The target is a DUF3219 family protein from Bacillaceae: MKDTVLLNQTELKPYSFKKETADNGAVKITMDFKVHSSNYHEITTLLYNQTLEVNVLGEDLSFKGTIINYSASLTNLYVEGAAGDFHLELLEIQ

The starting minibinder is: GLVELEIEVDKESFHELHEKFLDFLIEQGFSVKISAIIREDGSIYIRFEASNKEDKVEIIITVYEKGDKLNLIIYVTEKFVESIKKILKEFQ

The predicted pose of the binder on its target:
């Protein structure tokens, strides 16, 4: 079962998730998730927040982070059954 | 080729500008890849790569802080420059 991740109050259910901890204790989260036409604006709006409250449910992990890299592959989301893919890299703010 | 545009926008307006570029591409039926990185000098480099069966579009935005505002250097595939200029007029 994959972890549910909250960015502020937006729920994400990534199909790929990786947690890394640097020597200085900073947490880095890398994840991939699907997006549909019904929520892609909500997701892209998150990308421009300077600070995000990150909660990884199931791992009892919570921190303030920032997006340091993202990429997205957005096909024609209005085609039936179409979904886009997001790749996000989040780094804990020290 | 790519045509260079430059605009100065309020910091709070950049989110809307980014969303309008994305909406323009998606509504035209493009598949869009977006990537962004923060450079060592603090500037932000954003690249839209979009394609459909007939066209390819590249939009590159480099974002520089300039006091209370942002200076944007934008490179746009020539065919789509006028469409992008129309969007940018909303932010001048």
């Amino acid at each position: 079962m994959k972890d549910t991740v909250l960015l502020n109050q937006t729920e994400l259910k990534p199909y790929s998730f990786k947690k890394e901890t640097a020597d200085n204790g900073a947490v880095k989260i890398t994840m991939d998730f699907k997006v549909h036409s019904s929520n892609y604006h909500e997701i892209t709006t998150l990308l421009y927040n300077q600070t995000l409250e990150v909660n990884v449910l199931g791992e009892d992990l919570s921190f303030k982070g920032t997006i340091i890299n993202y990429s997205a592959s957005l096909t024609n989301l209005y085609v039936e059954g179409a979904a886009g893919d997001f790749h996000l890299e989040l780094l804990e703010i020290q | 080729g790519l045509v260079e545009l430059e605009i100065e926008v309020d910091k709070e307006s950049f989110h809307e500008l980014h969303e309008k570029f994305l909406d323009f591409l998606i509504e035209q039926g493009f598949s869009v890849k977006i990537s962004a990185i923060i450079r060592e000098d603090g500037s932000i480099y954003i690249r839209f790569e979009a394609s459909n069966k007939e066209d390819k579009v590249e939009i590159i935005i480099t974002v520089y802080e300039k006091g209370d505002k942002l200076n944007l250097i934008i490179y746009v595939t020539e065919k789509f420059v006028e469409s992008i200029k129309k969007i940018l007029k909303e932010f001048q």

Every structure and outcome here comes from computation, and none from experiment.

## Mutant 1: F14Y/I26L

Phe14 and Ile26 lie in the binder's first helix and have no assignable contacts, because the starting design cannot be placed reliably on the target. The modelled interface is essentially unchanged by the pair. Leu26 rests against target Tyr40, while Tyr14 finds no consistent partner. Neither mutation is kept.

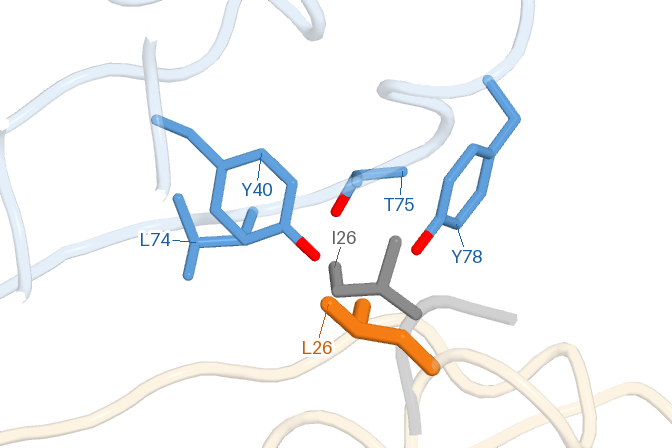
I26L near target Tyr40, Leu74, Thr75 and Tyr78, with the old side chain in gray, the new one in orange and target residues in blue. The close-ups each come from a single predicted structure, whose polar contacts are dashed; only those that persist from model to model count as bonds in the text.

## Mutant 2: D23N

This mutation removes the charge from binder Asp23, also in the first helix and without known partners. It makes little difference to the modelled interface. Asn23 hydrogen-bonds to target Tyr78, but that brings no clear gain, and the parent sequence stays.

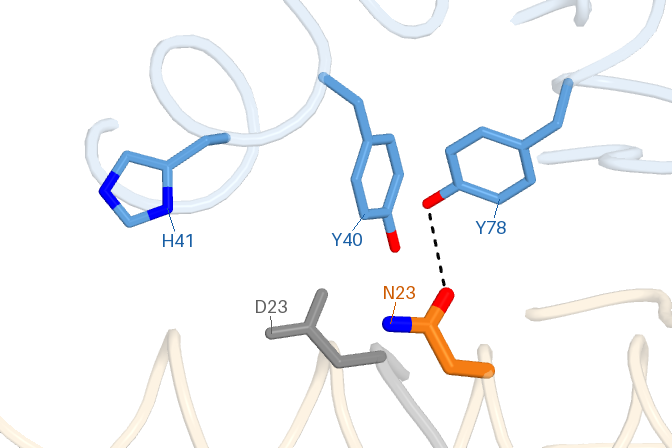
D23N beside target Tyr40, His41 and Tyr78.

## Mutant 3: H18N

Binder His18, another helix residue with undefined contacts, becomes a smaller amide. The modelled interface neither improves nor deteriorates. The mutant's placement is as uncertain as the parent's, so this says little about the position, and Asn18 is dropped.

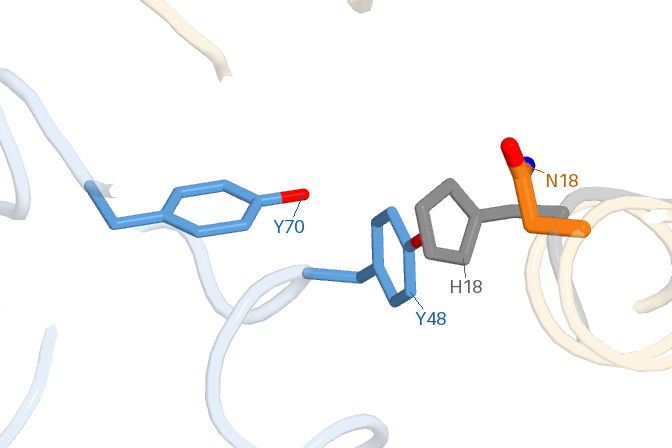
H18N with target Tyr48 and Tyr70.

## Mutant 4: S31T

Ser31, in the binder's second strand and so far without assignable contacts, gains a methyl group. Again the modelled interface holds level. No dependable binding mode emerges, and the parent sequence is retained.

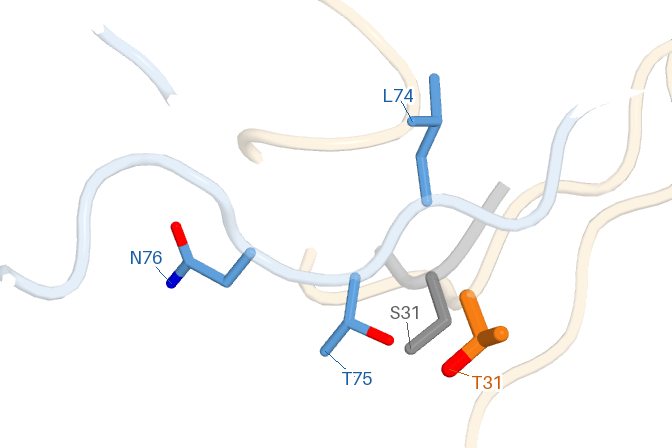
S31T near target Leu74, Thr75 and Asn76.

## Mutant 5: I34L

Further along that strand, binder Ile34, whose partners are likewise unknown, becomes its isomer leucine. There is no appreciable change in the modelled interface. Moving the side-chain branch leaves the docking unresolved, and the mutation is discarded.

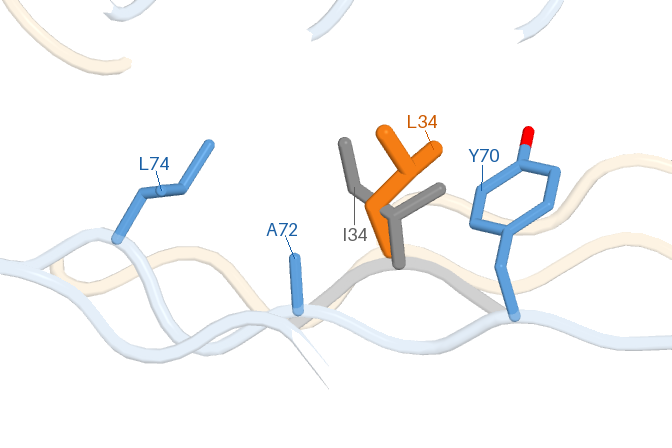
I34L with target Tyr70, Ala72 and Leu74.

## Mutant 6: K11R/E19D

Two charge-preserving mutations alter binder Lys11 and Glu19, helix residues with no established contacts. The modelled interface improves, and this becomes the parent sequence. Asp19 lies against target His41 and hydrogen-bonds to it and to Thr44; Arg11 has no lasting contact. A carboxylate suits these polar partners, but glutamate offers one too, and the gain cannot be assigned to either mutation alone.

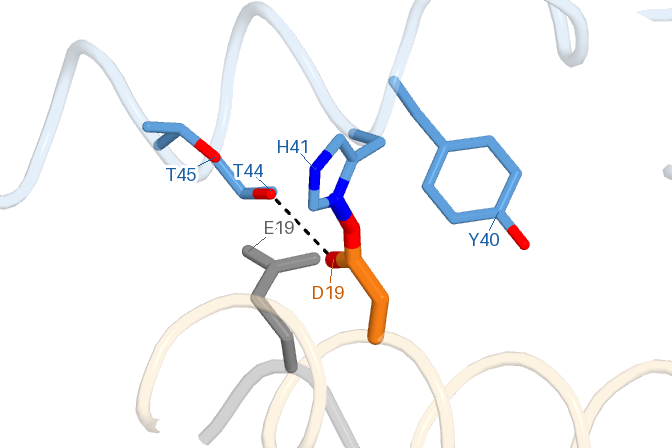
E19D facing target Tyr40, His41, Thr44 and Thr45.

## Mutant 7: A36Q

Binder Ala36, in the second strand, nestles against target Tyr48 and Tyr70 and pairs its backbone with Tyr70. With glutamine, the modelled interface is about the same. Gln36 keeps both interactions with Tyr70 but loses Tyr48, while binder His18 trades contact with Thr44 for a hydrogen bond to Tyr70. These shifts may cancel out, and alanine stays.

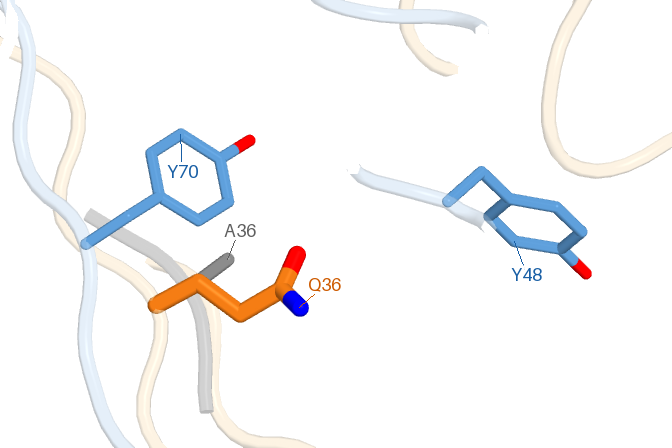
A36Q next to target Tyr48 and Tyr70.

## Mutant 8: I37H

The neighbouring binder residue, Ile37, only grazes target Ile68 and Asn69. Histidine leaves the modelled interface much as it was. His37 settles against Asn69 and binder His18 gains a hydrogen bond to Tyr70, apparently without net benefit. The mutation is not adopted.

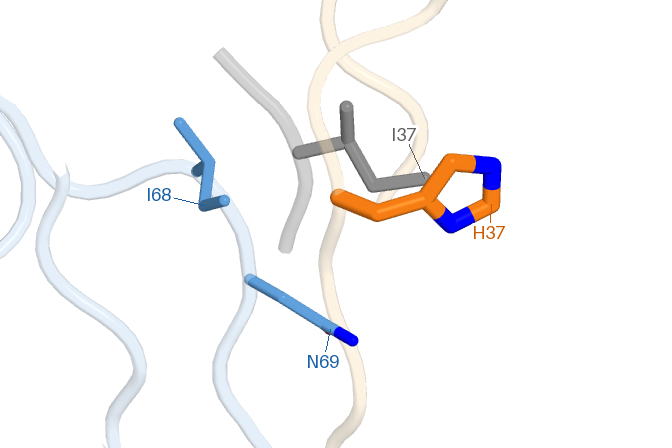
I37H beside target Ile68 and Asn69.

## Mutant 9: I26F

In the current parent sequence, helix residue Ile26 contacts target Leu74 and Leu77. Phenylalanine improves the modelled interface and is carried forward. Phe26 keeps those contacts, extends to Asn76 and Tyr78, and hydrogen-bonds to Asn76 through its backbone; binder Glu27 also comes to rest on Tyr78. The broad ring probably covers this largely hydrophobic loop better than a smaller aliphatic side chain can.

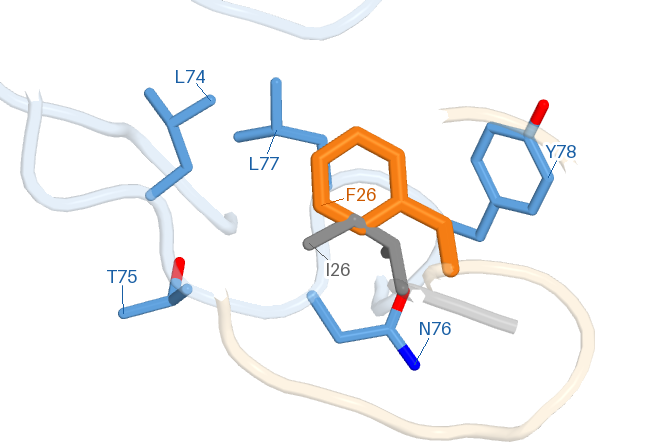
I26F against the target segment from Leu74 to Tyr78.

## Mutant 10: K33I

Lys33, in the binder's second strand, makes only glancing contact with target Ala72 and Ser73. The modelled interface deteriorates with isoleucine, so lysine remains. Ile33 merely brushes Ala72, and binder Phe26 loses its backbone hydrogen bond to Asn76. A branched hydrocarbon may suit this spot beside a serine less well than a flexible, charged chain.

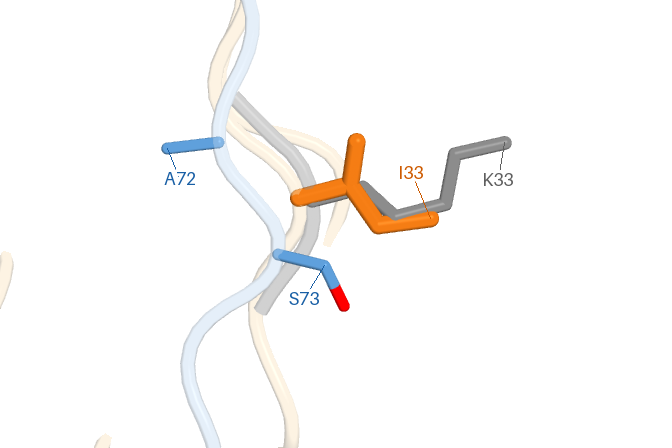
K33I near target Ala72 and Ser73.

## Mutant 11: H15Q/S31D

Binder His15 leans on target Thr45 from the helix, while Ser31 skims Leu74, Thr75 and Asn76 from the strand. Together the mutations improve the modelled interface, and both join the parent sequence. Gln15 preserves the Thr45 contact. Asp31 lies against Thr75 and hydrogen-bonds to the backbone of Asn76, plausibly securing the loop, although its contribution is not tested separately.

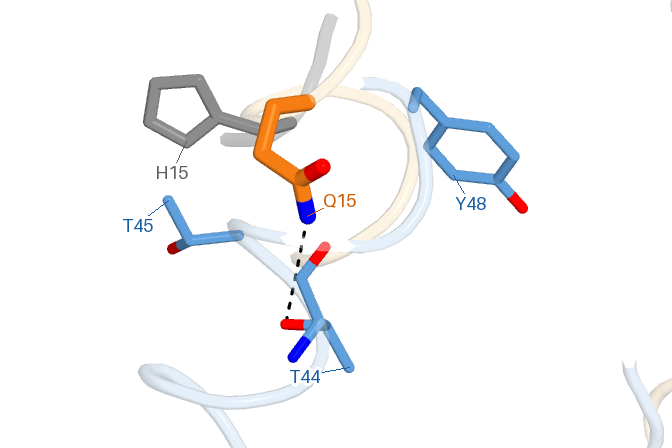
H15Q with target Thr44, Thr45 and Tyr48.

## Mutant 12: K33L

Binder Lys33, still in light contact with target Ala72 and Ser73, now becomes leucine. The modelled interface deteriorates, and the mutation is rejected. Leu33 does pack against Ser73, but binder Ile38 loses its packing with Ile68. As with isoleucine, a contact elsewhere disappears, suggesting that a branched, nonpolar residue here subtly disturbs the fit.

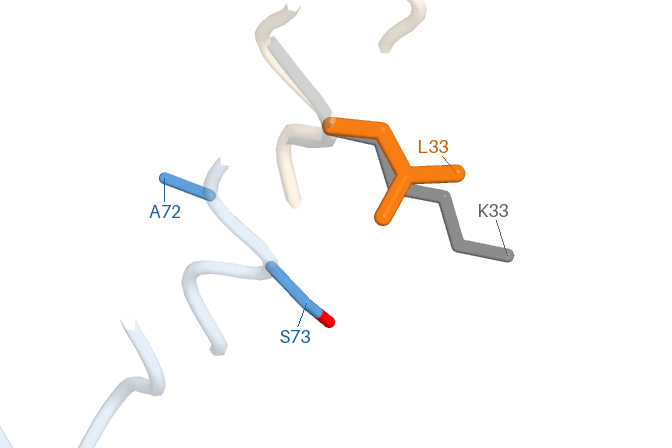
K33L beside target Ala72 and Ser73.

## Mutant 13: L22I/I38V

In the binder's helix, Leu22 contacts target Tyr40 and Leu74. In its strand, Ile38 contacts Ile67 and Ile68 and pairs with the Ile68 backbone. These conservative mutations have little net effect on the modelled interface and are not kept. Ile22 loses Leu74, Val38 loses Ile67 and binder His18 loses Thr44, while binder Phe30 gains a backbone hydrogen bond to Asn76. Both sites stay hydrophobic and the backbone pairing survives, which may explain the tolerance.

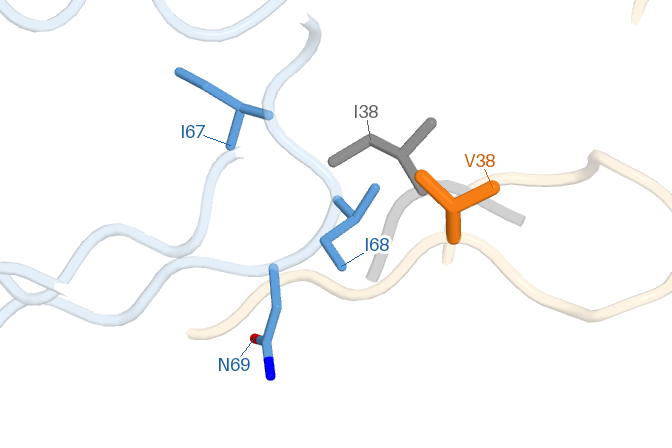
I38V near target Ile67, Ile68 and Asn69.

## Mutant 14: F14H/L22Q

Two binder helix residues become more polar: Phe14, which rests on target Tyr48, and Leu22, which bridges Tyr40 and Leu74. The modelled interface deteriorates sharply, and the parent sequence stands. The binder no longer docks in any reliable way. Loss of hydrophobic packing is the likely cause, though either mutation could be mainly responsible.

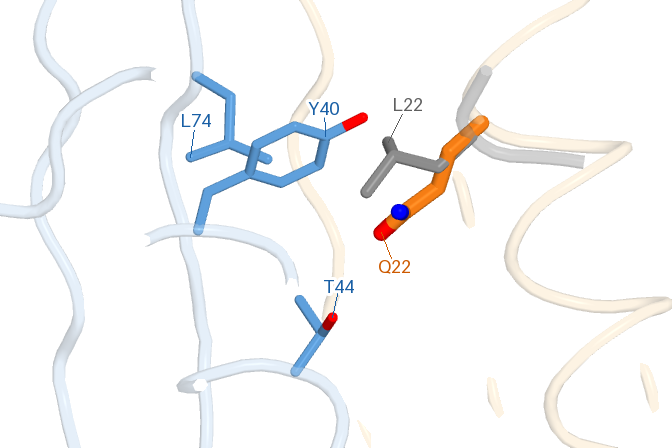
L22Q among target Tyr40, Thr44 and Leu74.

## Mutant 15: Y64L

Tyr64 sits in the binder's fourth strand and has no persistent contact with the target. With leucine the modelled interface improves, giving a new parent sequence. Leu64 makes no persistent contact either, so the contacts do not explain the gain; an effect on the binder's own fold is possible.

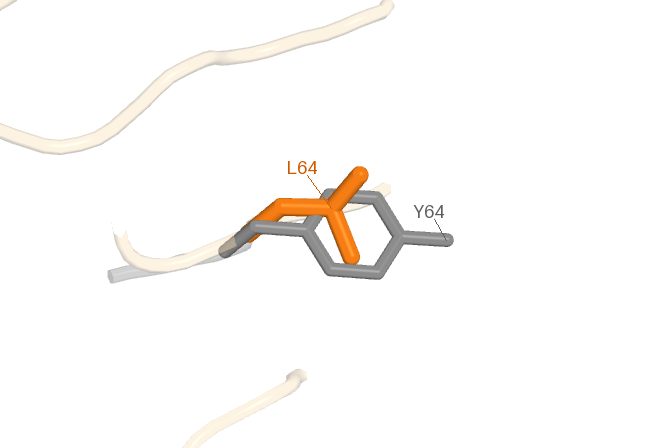
Y64L, with no target residue close enough to be drawn.

## Mutant 16: D19E

This mutation restores the starting residue in place of binder Asp19, which touches target His41 and hydrogen-bonds to His41 and Thr44. The modelled interface improves, and glutamate is retained. Glu19 keeps the His41 interactions and packs against Thr44 instead of bonding to it. Binder His18 loses a hydrogen bond to Tyr70, and binder Asp23 loses those to Tyr40 and His41. The longer chain may fit better in this background, and mutant 6's gain need not have come from aspartate.

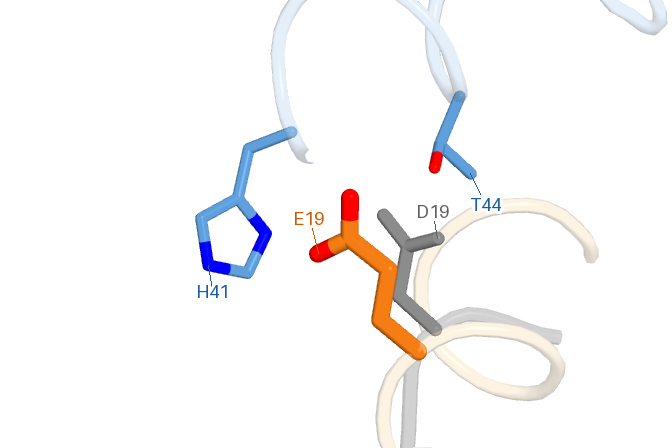
D19E facing target His41 and Thr44.

## Mutant 17: I37R

Arginine replaces binder Ile37, which lightly touches target Ile68 and Asn69. This time the modelled interface deteriorates, and isoleucine stays. Arg37 is just as marginal a contact, but binder Ile38 loses target Ile67, and binder Ile44 loses Tyr48. Since histidine was tolerated earlier, arginine's length or charge may matter more than polarity alone.

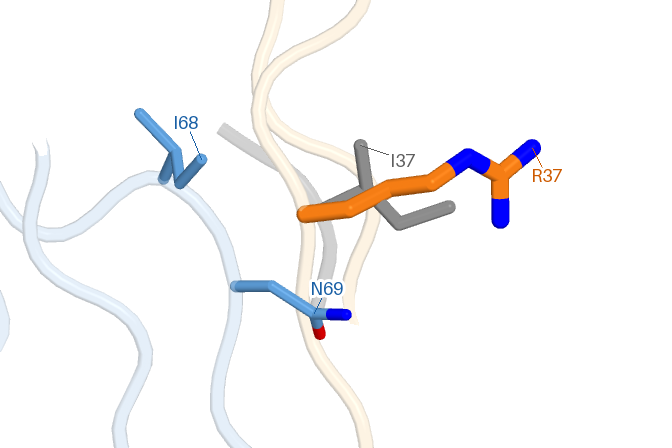
I37R beside target Ile68 and Asn69.

## Mutant 18: H18I

Binder His18 now hydrogen-bonds to target Tyr40 and Tyr48 and presses against Thr44 and Tyr48. Isoleucine makes the modelled interface deteriorate severely and is discarded. No trustworthy placement remains, probably because a hydrocarbon cannot replace the ring's bonds to the tyrosines. The neutral result for H18N came from a parent with no defined interface to lose.

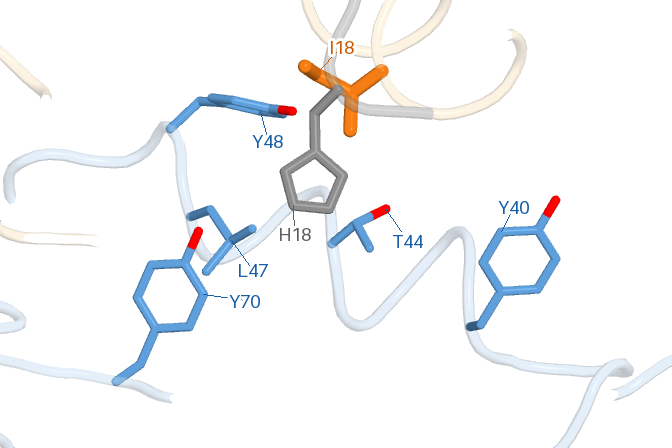
H18I surrounded by target Tyr40, Thr44, Leu47, Tyr48 and Tyr70.

## Mutant 19: A36G/I38L

Binder Ala36 packs against target Tyr70, and Ile38 against Ile67 and Ile68; their backbones pair with Tyr70 and Ile68, respectively. A large deterioration of the modelled interface follows, and neither mutation is kept. The backbone bonds persist, but both residues lose their packing, as do binder Glu19 with Thr44 and Ile44 with Tyr48. New contacts from binder Asp23 and Phe26 to Tyr40, and Ile34 to Leu74, do not compensate. Glycine's flexibility and leucine's different branching could each loosen the strand.

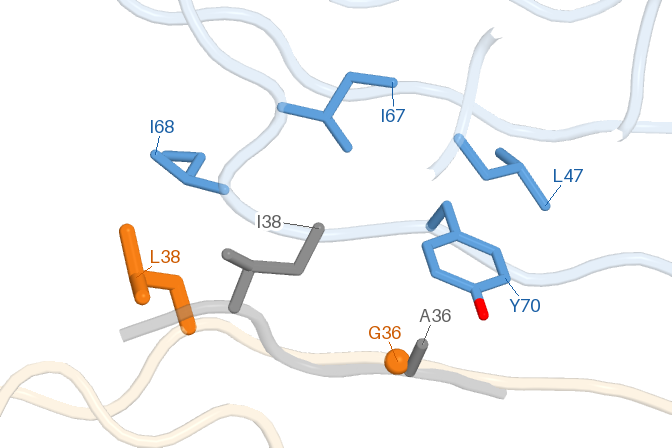
A36G/I38L with target Leu47, Ile67, Ile68 and Tyr70.

## What the predictions favor

The best design is mutant 16, which carries K11R/H15Q/I26F/S31D/Y64L relative to the start. Its modelled interface is greatly improved and confidently predicted.

Its sequence is: GLVELEIEVDRESFQELHEKFLDFLFEQGFDVKISAIIREDGSIYIRFEASNKEDKVEIIITVLEKGDKLNLIIYVTEKFVESIKKILKEFQ

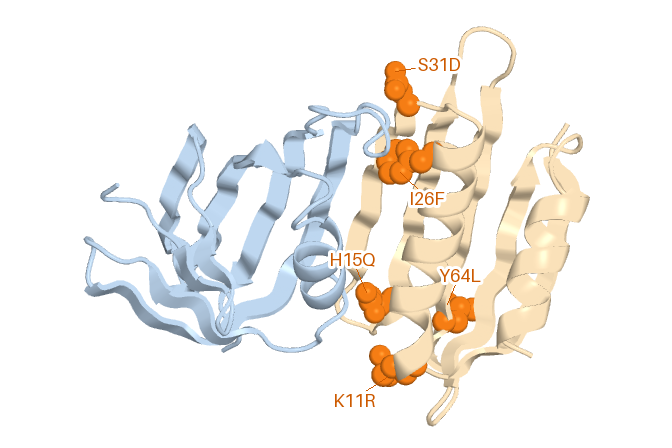
The whole final complex, with the target in pale blue, the binder in pale orange and side chains that differ from the start as orange spheres.

The predictions favor a binder that pairs a strand with the target's strand and lays a helix alongside. The backbones of binder Val32, Ile34, Ala36 and Ile38 bond to target Leu74, Ala72, Tyr70 and Ile68, respectively. Side-chain packing appears to matter too, with alanine or glutamine accepted at 36 and a β-branched residue at 38.

On the binder's helix, the models favor His18 between target Tyr40 and Tyr48, an aromatic Phe26 over the Leu74–Tyr78 segment, and Glu19 against His41. Hydrophobic residues at 14 and 22, together with binder Ile44 and Ile46, cover target Tyr48, Tyr40 and Leu74. Polar Gln15 and Asp31, favored as a pair, meet Thr45 and the Asn76 loop, while Leu64 helps without steady contact.

The changes predicted to weaken binding are isoleucine at 18, polar residues at 14 and 22 together, isoleucine or leucine in place of Lys33, arginine at 37, and glycine at 36 combined with leucine at 38.